# Fitting a nanobody to a DUF1491 protein

The nanobody covers a patch of exposed strands, with neighbouring helices and loops, on a DUF1491 domain-containing protein from Hyphomonadaceae. This surface mixes hydrophobic side chains with charged ones, mostly acidic.

Target sequence: MPTQIWVEALIRRAQLAGAAGFVVHAGDAARGDVVIKVADLSGGARVYVPRTGMDGCRRFAALDAQGVGPDEASADDYFNRARQRDADVWLVEIEDPQGRHFLTEPVEP

Starting nanobody: QVQLVESGGGVVQPGRSLRLSCAASGSKFPFHKMGWYRQAPGKQRELVASIKIATGFANYADSVKGRFTISRDNSKNTMYLQMNSLKPEDTAVYYCYALVGKRMPPFYSLLEPYWGQGTQVTVSS

The two are predicted to dock like this:
């Protein structure tokens, strides 16, 4: 699945559940990586990055243990650094008071 | 065209205060977020403070919490950063920053960033 289509589907799922989704940076439409920030609208945020599972399938991991979050400021710093490292990356913000990410892939605890 | 112009930078002694201003013009679309980044020589640009326009909620980097305050004058297109108890570590170029939501029909909004030219803040004895 092209990355742009995957991103559009994610944002659509969030919108249907009453959350909001925004593209902060549009990367390579076909093969760009994705990084997802979920902002809770109370000053908190979590960042999810892709990982390869042992079966070769994509999963996501939160960056809490790496000091990204729980403040949205630290998540925004991470987004700025990620954009500078990889111009092809998609940076997506989900805004949901419940902090839902709406990912369909497995998410590591 | 969106333009962001910073002012209020300067050279001050440690422990003193400065107030940065950012005048915004030219936007035909609502702002989503406004804020301040800074960049010291040889370092990456880092977020200092931001405010989400729809909610008024402000976020701060840990290094400035309790010392810096972001505010916006609703009657003017001006954003402020009050910087108290300045330290030498705060020395940097400070950039005003705004995100404007551009609709990308049919599926999403792109948050387009706009940057000011920067204003130098130097904190030294």
């Amino acid at each position: 699945m092209p990355t742009q289509i995957w991103v559009e589907a994610l944002i659509r799922r969030a919108q249907l559940a009453g959350a909001a989704g925004f593209v902060v940076h549009a990367g390579d439409a076909a093969r760009g990586d994705v990084v997802i920030k979920v902002a809770d609208l109370s000053g908190g945020a979590r960042v999810y990055v892709p990982r390869t599972g042992m079966d070769g399938c994509r999963r996501f991991a939160a960056l809490d243990a790496q000091g990204v979050g729980p403040d949205e400021a630290s998540a925004d710093d991470y987004f700025n650094r990620a954009r500078q490292r990889d111009a092809d990356v998609w940076l997506v913000e989900i805004e949901d008071p419940q902090g839902r990410h709406f990912l369909t892939e497995p998410v590591e605890p | 065209q969106v333009q962001l112009v910073e002012s209020g930078g300067g050279v001050v002694q440690p422990g003193r205060s400065l107030r940065l201003s950012c005048a915004a013009s030219g936007s035909k679309f609502p702002f989503h977020k406004m804020g301040w980044y800074r960049q010291a020589p040889g370092k990456q640009r880092e977020l200092v403070a931001s405010i989400k326009i729809a909610t008024g909620f402000a976020n701060y980097a840990d290094s400035v919490k309790g010392r810096f305050t972001i505010s916006r004058d609703n009657s003017k297109n001006t954003m402020y950063l009050q910087m108290n108890s300045l330290k030498p570590e705060d020395t940097a170029v400070y950039y005003c920053y705004a995100l404007v939501g551009k609709r990308m029909p049919p599926f999403y909004s792109l948050l387009e960033p706009y940057w000011g030219q920067g204003t130098q803040v130097t904190v030294s004895s």

All structures and outcomes here come from a structural model, so they are plausible predictions that no experiment has checked. Numbering is sequential along each chain, rather than by an antibody scheme. Each round tests swaps in the binder against the working design, the best so far.

## Round 1: Y108Q and L111E

Problem: How do two polar replacements in CDR3 fare?

Solution: The variant is predicted to bind far worse, and has no reliable pose. The original Tyr108 touches the target's Glu8, Ile11 and Val23, while Leu111 lies against its Phe22 and Val24. Losing this nonpolar contact may be responsible.

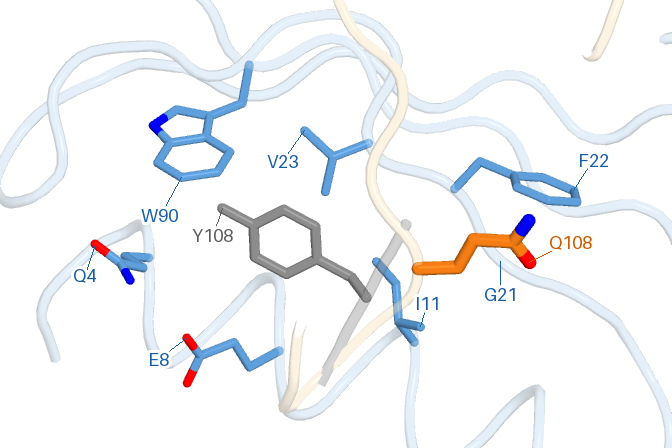
Y108Q near the target's Glu8, Ile11 and Val23, with the old side chain gray, the new one orange and target residues blue. These views use one predicted model apiece and draw its polar contacts as dashes; the description keeps to bonds found in a majority of the models.

## Round 2: F107L and L111R

Problem: What follows from leucine at 107 and arginine at 111?

Solution: The design is far inferior by the score, with no dependable placement. Phe107 normally rests against the target's Glu8, and Leu111 is again replaced, so either swap could be at fault.

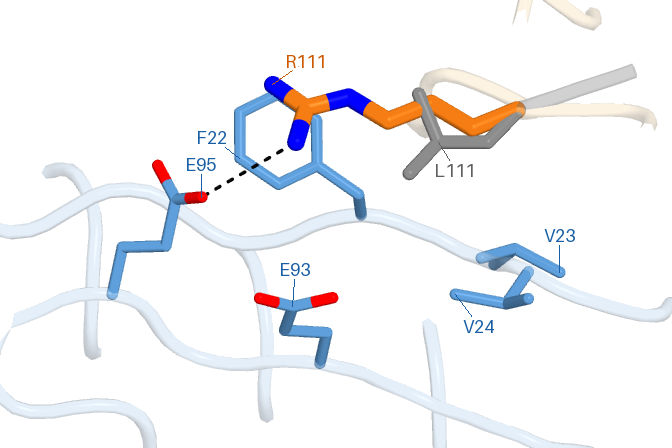
L111R beside the target's Phe22, Val24 and Glu93.

## Round 3: G101I

Problem: What does adding a side chain at this CDR3 glycine do?

Solution: The modelled interaction gets stronger. Gly101 makes no lasting contact, whereas Ile101 reaches the target's Phe22. Covering that ring probably outweighs the contact Tyr108 loses with the target's Glu8. G101I enters the working design.

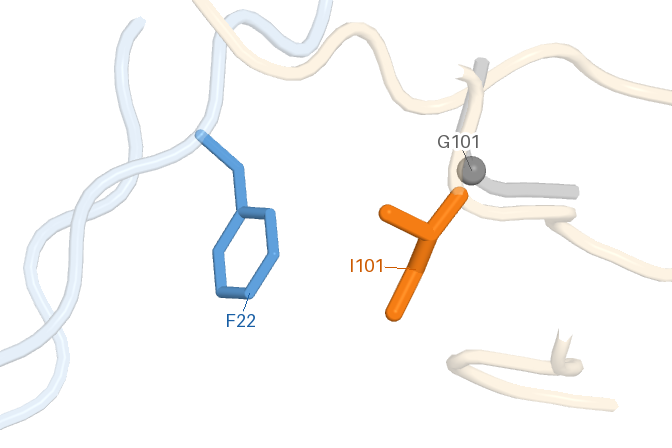
G101I with the target's Phe22.

## Round 4: S109K and L111V

Problem: How does CDR3 respond to lysine at 109 and valine at 111?

Solution: The pair is predicted to weaken binding greatly, leaving the pose uncertain. Ser109 and Leu111 both touch the target's Phe22 and form backbone hydrogen bonds with its Val23. Either replacement might upset this strand-like pairing.

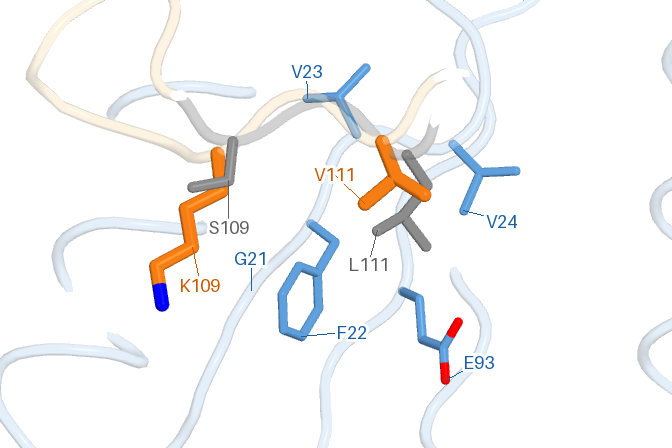
S109K and L111V near the target's Phe22, Val23 and Val24.

## Round 5: P30S and H32N

Problem: What happens with two small polar residues in CDR1?

Solution: The result is superior by the score. Neither proline nor serine at 30 steadily touches the target. Asn32 keeps the histidine's hydrogen bond to the target's Glu95 but gives up its Phe22. The binder's Lys52 gains the target's Leu41 and loses a salt bridge to its Glu72. These mixed changes do not clearly explain the gain. Both swaps are kept.

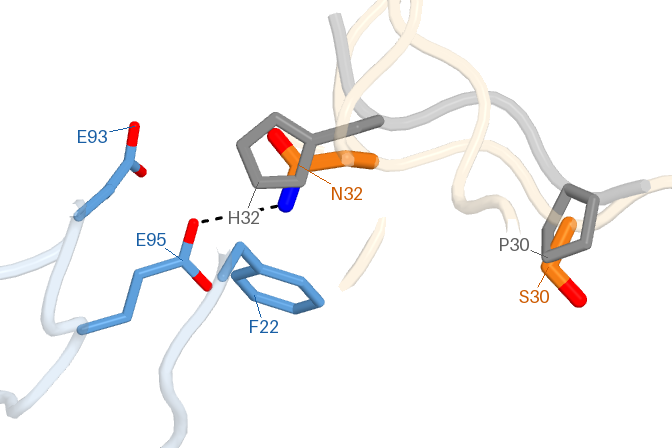
P30S and H32N with the target's Phe22, Glu93 and Glu95.

## Round 6: I101L and F107I

Problem: What comes of exchanging hydrophobic side chains within CDR3?

Solution: The modelled interaction gets much weaker. Position 101 still meets the target's Phe22, and 107 its Glu8. However, the binder's Lys52 and Thr55 lose the target's Leu41, and Tyr108 loses its Gln4. The altered shapes may shift the fit.

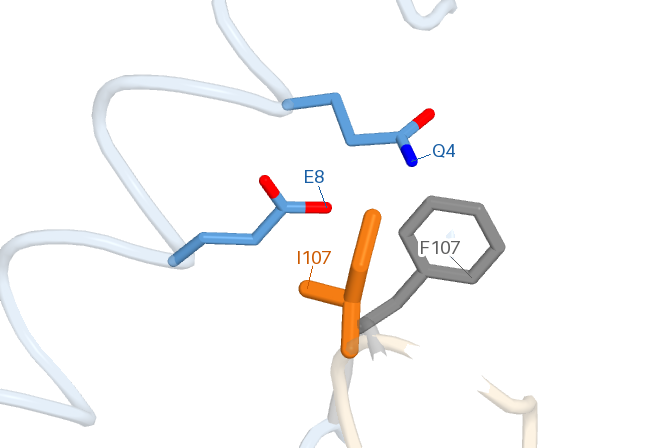
F107I beside the target's Gln4 and Glu8.

## Round 7: L111E

Problem: What does glutamate at 111 do by itself?

Solution: It is predicted to weaken binding sharply, and no trustworthy pose emerges. Leucine's contact with the target's Phe22 appears important, and a carboxylate near its Glu93 may add repulsion. This swap could suffice to explain round 1.

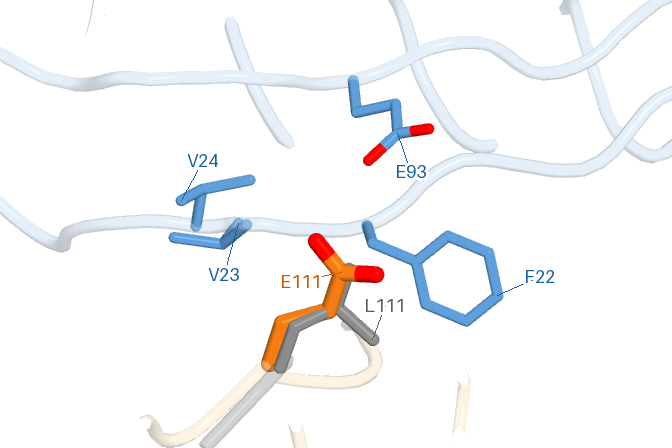
L111E near the target's Phe22, Val23 and Glu93.

## Round 8: L110M

Problem: How does methionine compare with leucine at this CDR3 position?

Solution: Predicted binding is essentially unchanged. Both lie against the target's Val23, consistent with their similar size and hydrophobicity. Leu110 stays.

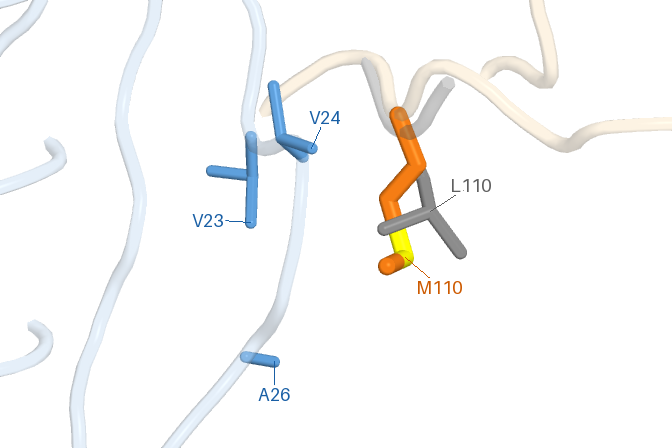
L110M with the target's Val23, Val24 and Ala26.

## Round 9: F57M and L110V

Problem: What follows from methionine in CDR2 and valine in CDR3?

Solution: The variant is predicted to bind worse. Phe57 covers the target's Ser42 and Gly43, but Met57 only grazes its Leu41. The shorter Val110 scarcely reaches the target's Val23. Thinner contact at either site could explain the decline.

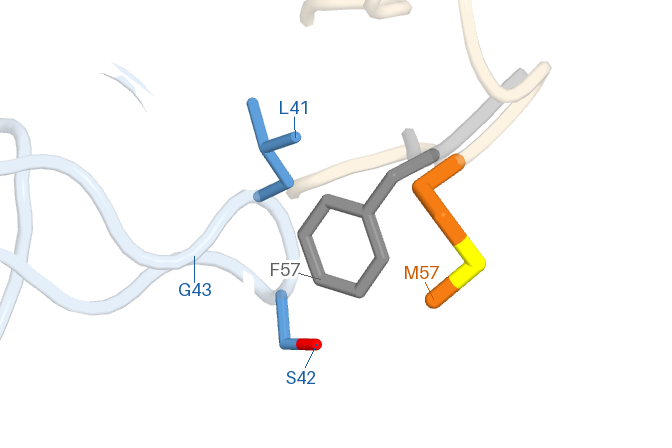
F57M beside the target's Leu41, Ser42 and Gly43.

## Round 10: F57M and L110F

Problem: What if Met57 is paired with phenylalanine at 110?

Solution: The design is far inferior by the score. Met57 touches the target's Ser42 but not Gly43, and Phe110 retains its Val23. Tyr108 trades the target's Gln4 and Trp90 for Glu8. With Met57 present, a ring at 110 suits less well than valine, perhaps because its bulk displaces the loop.

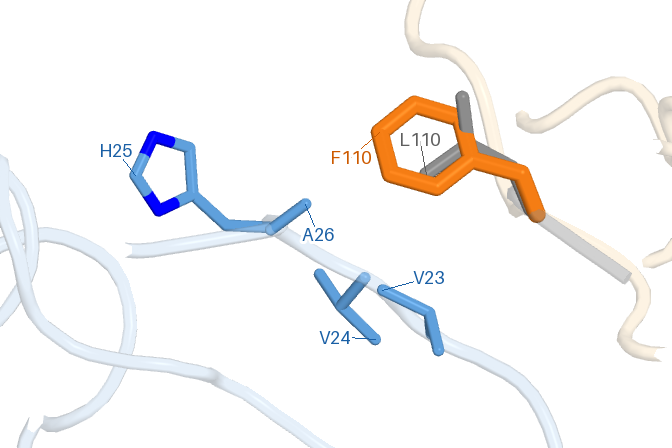
L110F near the target's Val23, His25 and Ala26.

## Round 11: Y108R and L111N

Problem: How do arginine at 108 and asparagine at 111 fare?

Solution: The modelled interaction gets far weaker, and the binder's position becomes unclear. The swaps remove Tyr108, now against the target's Gln4, Val23 and Trp90, and Leu111, against its Phe22. Losing leucine may be enough, judging from round 7.

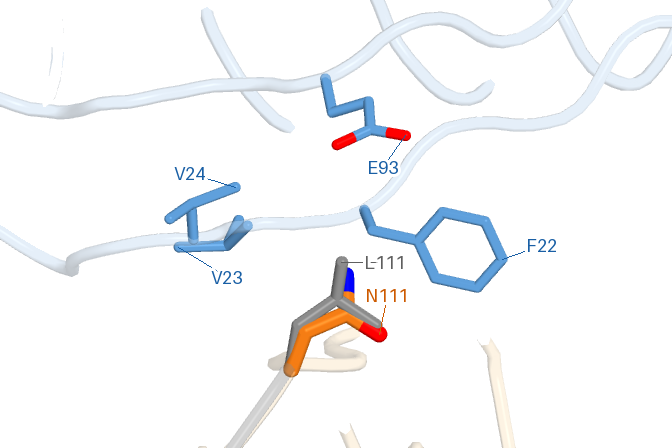
L111N near the target's Phe22 and Val23, with the variant superimposed on the earlier design's pose.

## Round 12: T55I and L110E

Problem: What do isoleucine in CDR2 and glutamate in CDR3 bring?

Solution: Together they are predicted to weaken binding substantially. Position 55 still touches the target's Leu41, and 110 its Val23, although Tyr108 loses its Gln4. A charge against valine may be costly, but neither swap is tested alone.

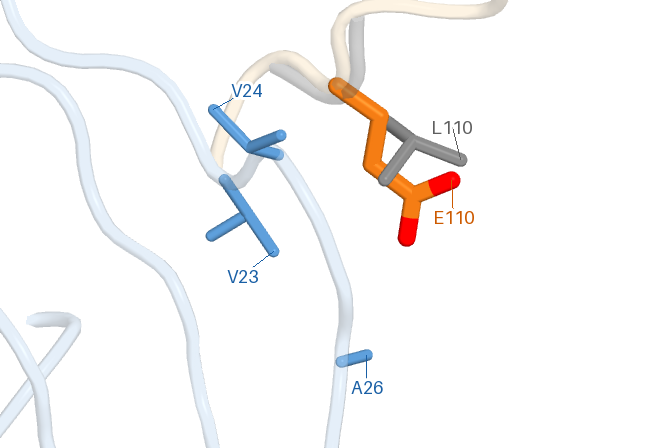
L110E beside the target's Val23, Val24 and Ala26.

## Round 13: K33T and S109H

Problem: What happens with threonine in CDR1 and histidine in CDR3?

Solution: This variant is predicted to bind much worse. Lys33, though near the target's Lys37, forms salt bridges with its Glu72 and Asp76; Thr33 makes no steady contact. His109 preserves serine's contacts with the target's Phe22 and Val23. The missing charge is the likelier cause, though histidine's bulk may contribute.

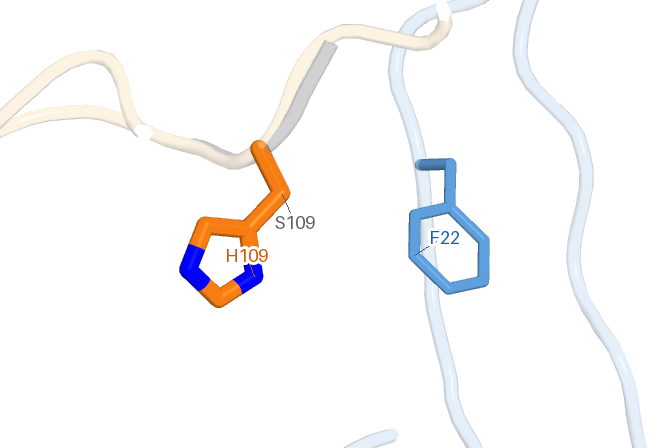
S109H with the target's Phe22.

## Round 14: F57Y

Problem: What does a hydroxyl on this CDR2 ring do?

Solution: The design is about level by the score. Tyr57 still covers the target's Ser42 and Gly43 and adds a hydrogen bond to the Ser42 backbone, which may only repay the cost of shedding water. Phe57 remains in the working design.

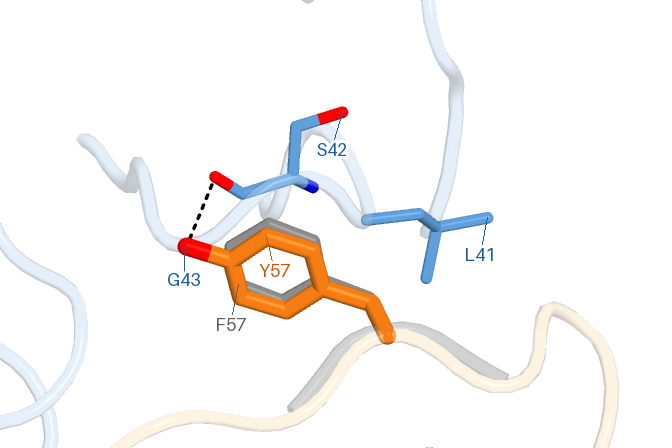
F57Y near the target's Leu41, Ser42 and Gly43.

## Round 15: N32D

Problem: How does an acid compare with an amide at this CDR1 site?

Solution: The modelled interaction gets much weaker. Asn32 hydrogen-bonds to the target's Glu95, whereas Asp32 sets a negative charge near its Glu93 and Glu95. Repulsion probably replaces attraction, and the binder's Lys52 and Thr55 also lose the target's Leu41.

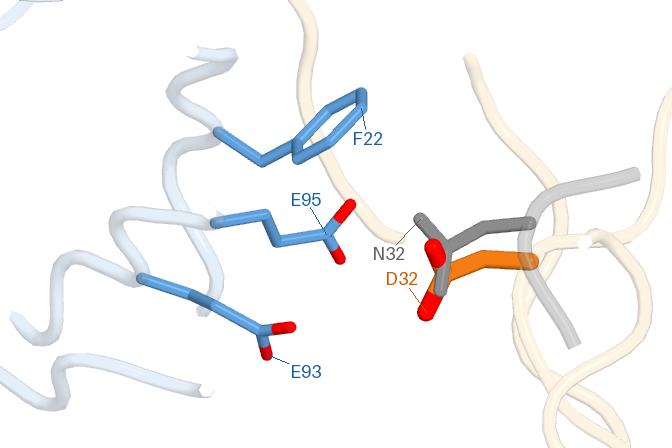
N32D with the target's Phe22, Glu93 and Glu95.

## Round 16: F57V and L111G

Problem: What follows from shrinking side chains in CDR2 and CDR3?

Solution: The variant is far inferior by the score. Val57 merely brushes the target's Leu41, Ser42 and Gly43. Gly111 keeps the backbone hydrogen bond to the target's Val23, but it and Ser109 both lose its Phe22. Backbone pairing apparently cannot make up for the missing side chains.

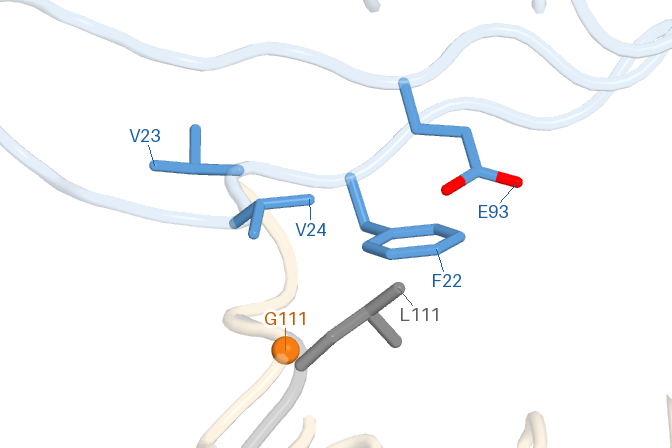
L111G beside the target's Phe22, Val23 and Val24.

## Round 17: K52R and F57Y

Problem: How do arginine and tyrosine fare together in CDR2?

Solution: They are predicted to strengthen binding. Arg52 keeps lysine's contact with the target's Leu41 and salt bridges to its Glu93 and Glu95, and also reaches its Glu72, despite approaching its Lys37. Tyr57 again bonds to the target's Ser42 backbone. Since F57Y alone is neutral, arginine's broad charged group probably drives the gain, perhaps with tyrosine's help. Both join the working design.

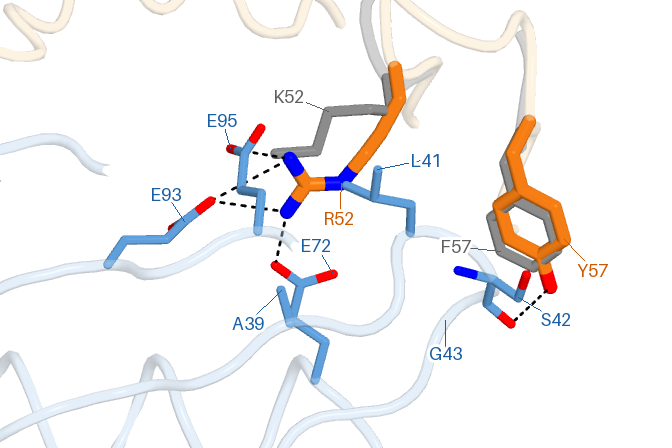
K52R and F57Y among the target's Leu41, Ser42, Glu72, Glu93 and Glu95.

## Round 18: Y108D and L110G

Problem: What do aspartate at 108 and glycine at 110 do?

Solution: Predicted binding stays about the same, but in a different pose. Asp108 has no stable contact, and Gly110 only skims the target's Gly18, whereas both original residues touch its Val23. The tie therefore does not show that they are dispensable in the original pose. Neither swap is kept.

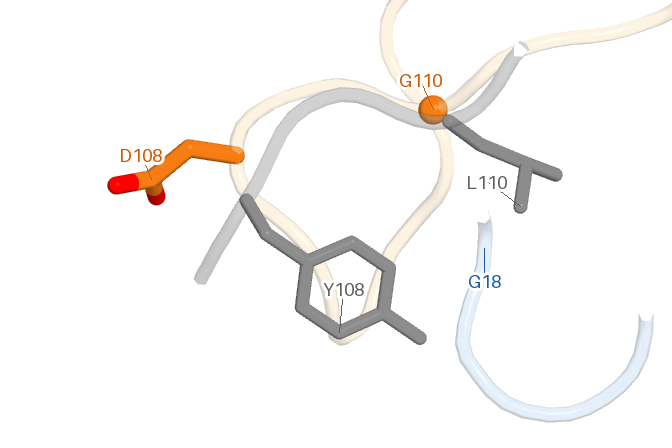
Y108D and L110G with the target's Gly18, the earlier binder superimposed on the variant's pose.

## Round 19: R52A and L111R

Problem: What happens with alanine at 52 and arginine at 111?

Solution: The design is predicted to bind far worse. Ala52 loses all of arginine's contacts. Arg111 keeps the backbone bond to the target's Val23 and forms a salt bridge with its Glu93, but nears its Lys37 and abandons its Phe22. The new bridge seems unable to offset the combined losses.

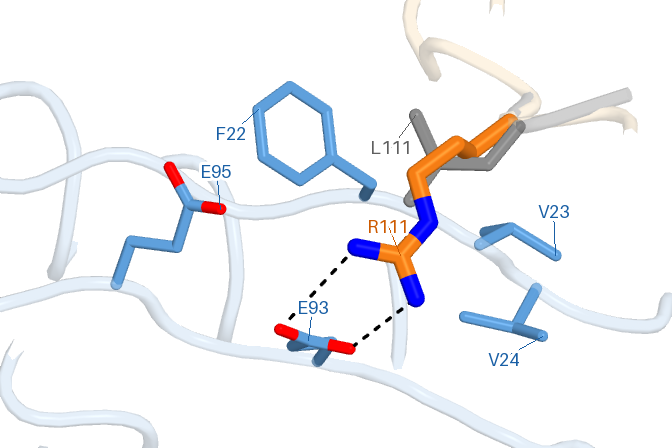
L111R near the target's Phe22, Glu93 and Glu95.

## The resulting design

The best design comes from round 17 and carries P30S, H32N, K52R, F57Y and G101I. It is far superior to the start by the score, and its interface is modelled with confidence.

Final nanobody: QVQLVESGGGVVQPGRSLRLSCAASGSKFSFNKMGWYRQAPGKQRELVASIRIATGYANYADSVKGRFTISRDNSKNTMYLQMNSLKPEDTAVYYCYALVIKRMPPFYSLLEPYWGQGTQVTVSS

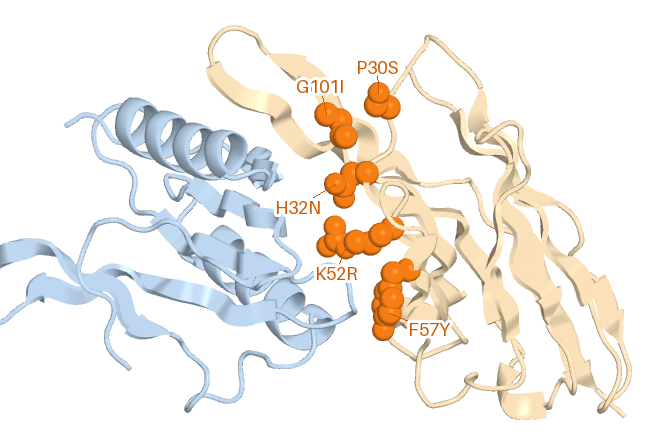
The final complex, with the target pale blue, the binder pale orange and side chains that differ from the start as orange spheres.

## What this target wants

The predictions favor hydrophobic cover for the target's Phe22 from the binder's Ile101 and Leu111, with positions 109 and 111 pairing with the target's Val23 backbone. Every variant replacing Leu111 fares far worse, although only glutamate is tested alone. Leucine or methionine suits 110. The favored design also retains Ser109, Phe107 against the target's Glu8, and Tyr108 against its Gln4, Val23 and Trp90, though their individual contributions are unresolved.

Facing the target's acidic Glu72, Glu93 and Glu95, the predictions favor Arg52, Lys33 and a neutral hydrogen-bond donor such as Asn32. Over its Ser42 and Gly43, they favor phenylalanine or tyrosine at 57.

They argue against acids at 32 or 111 and, less firmly, against removing the positive charges at 33 and 52, giving up the ring at 57, or placing bulk or charge at 110.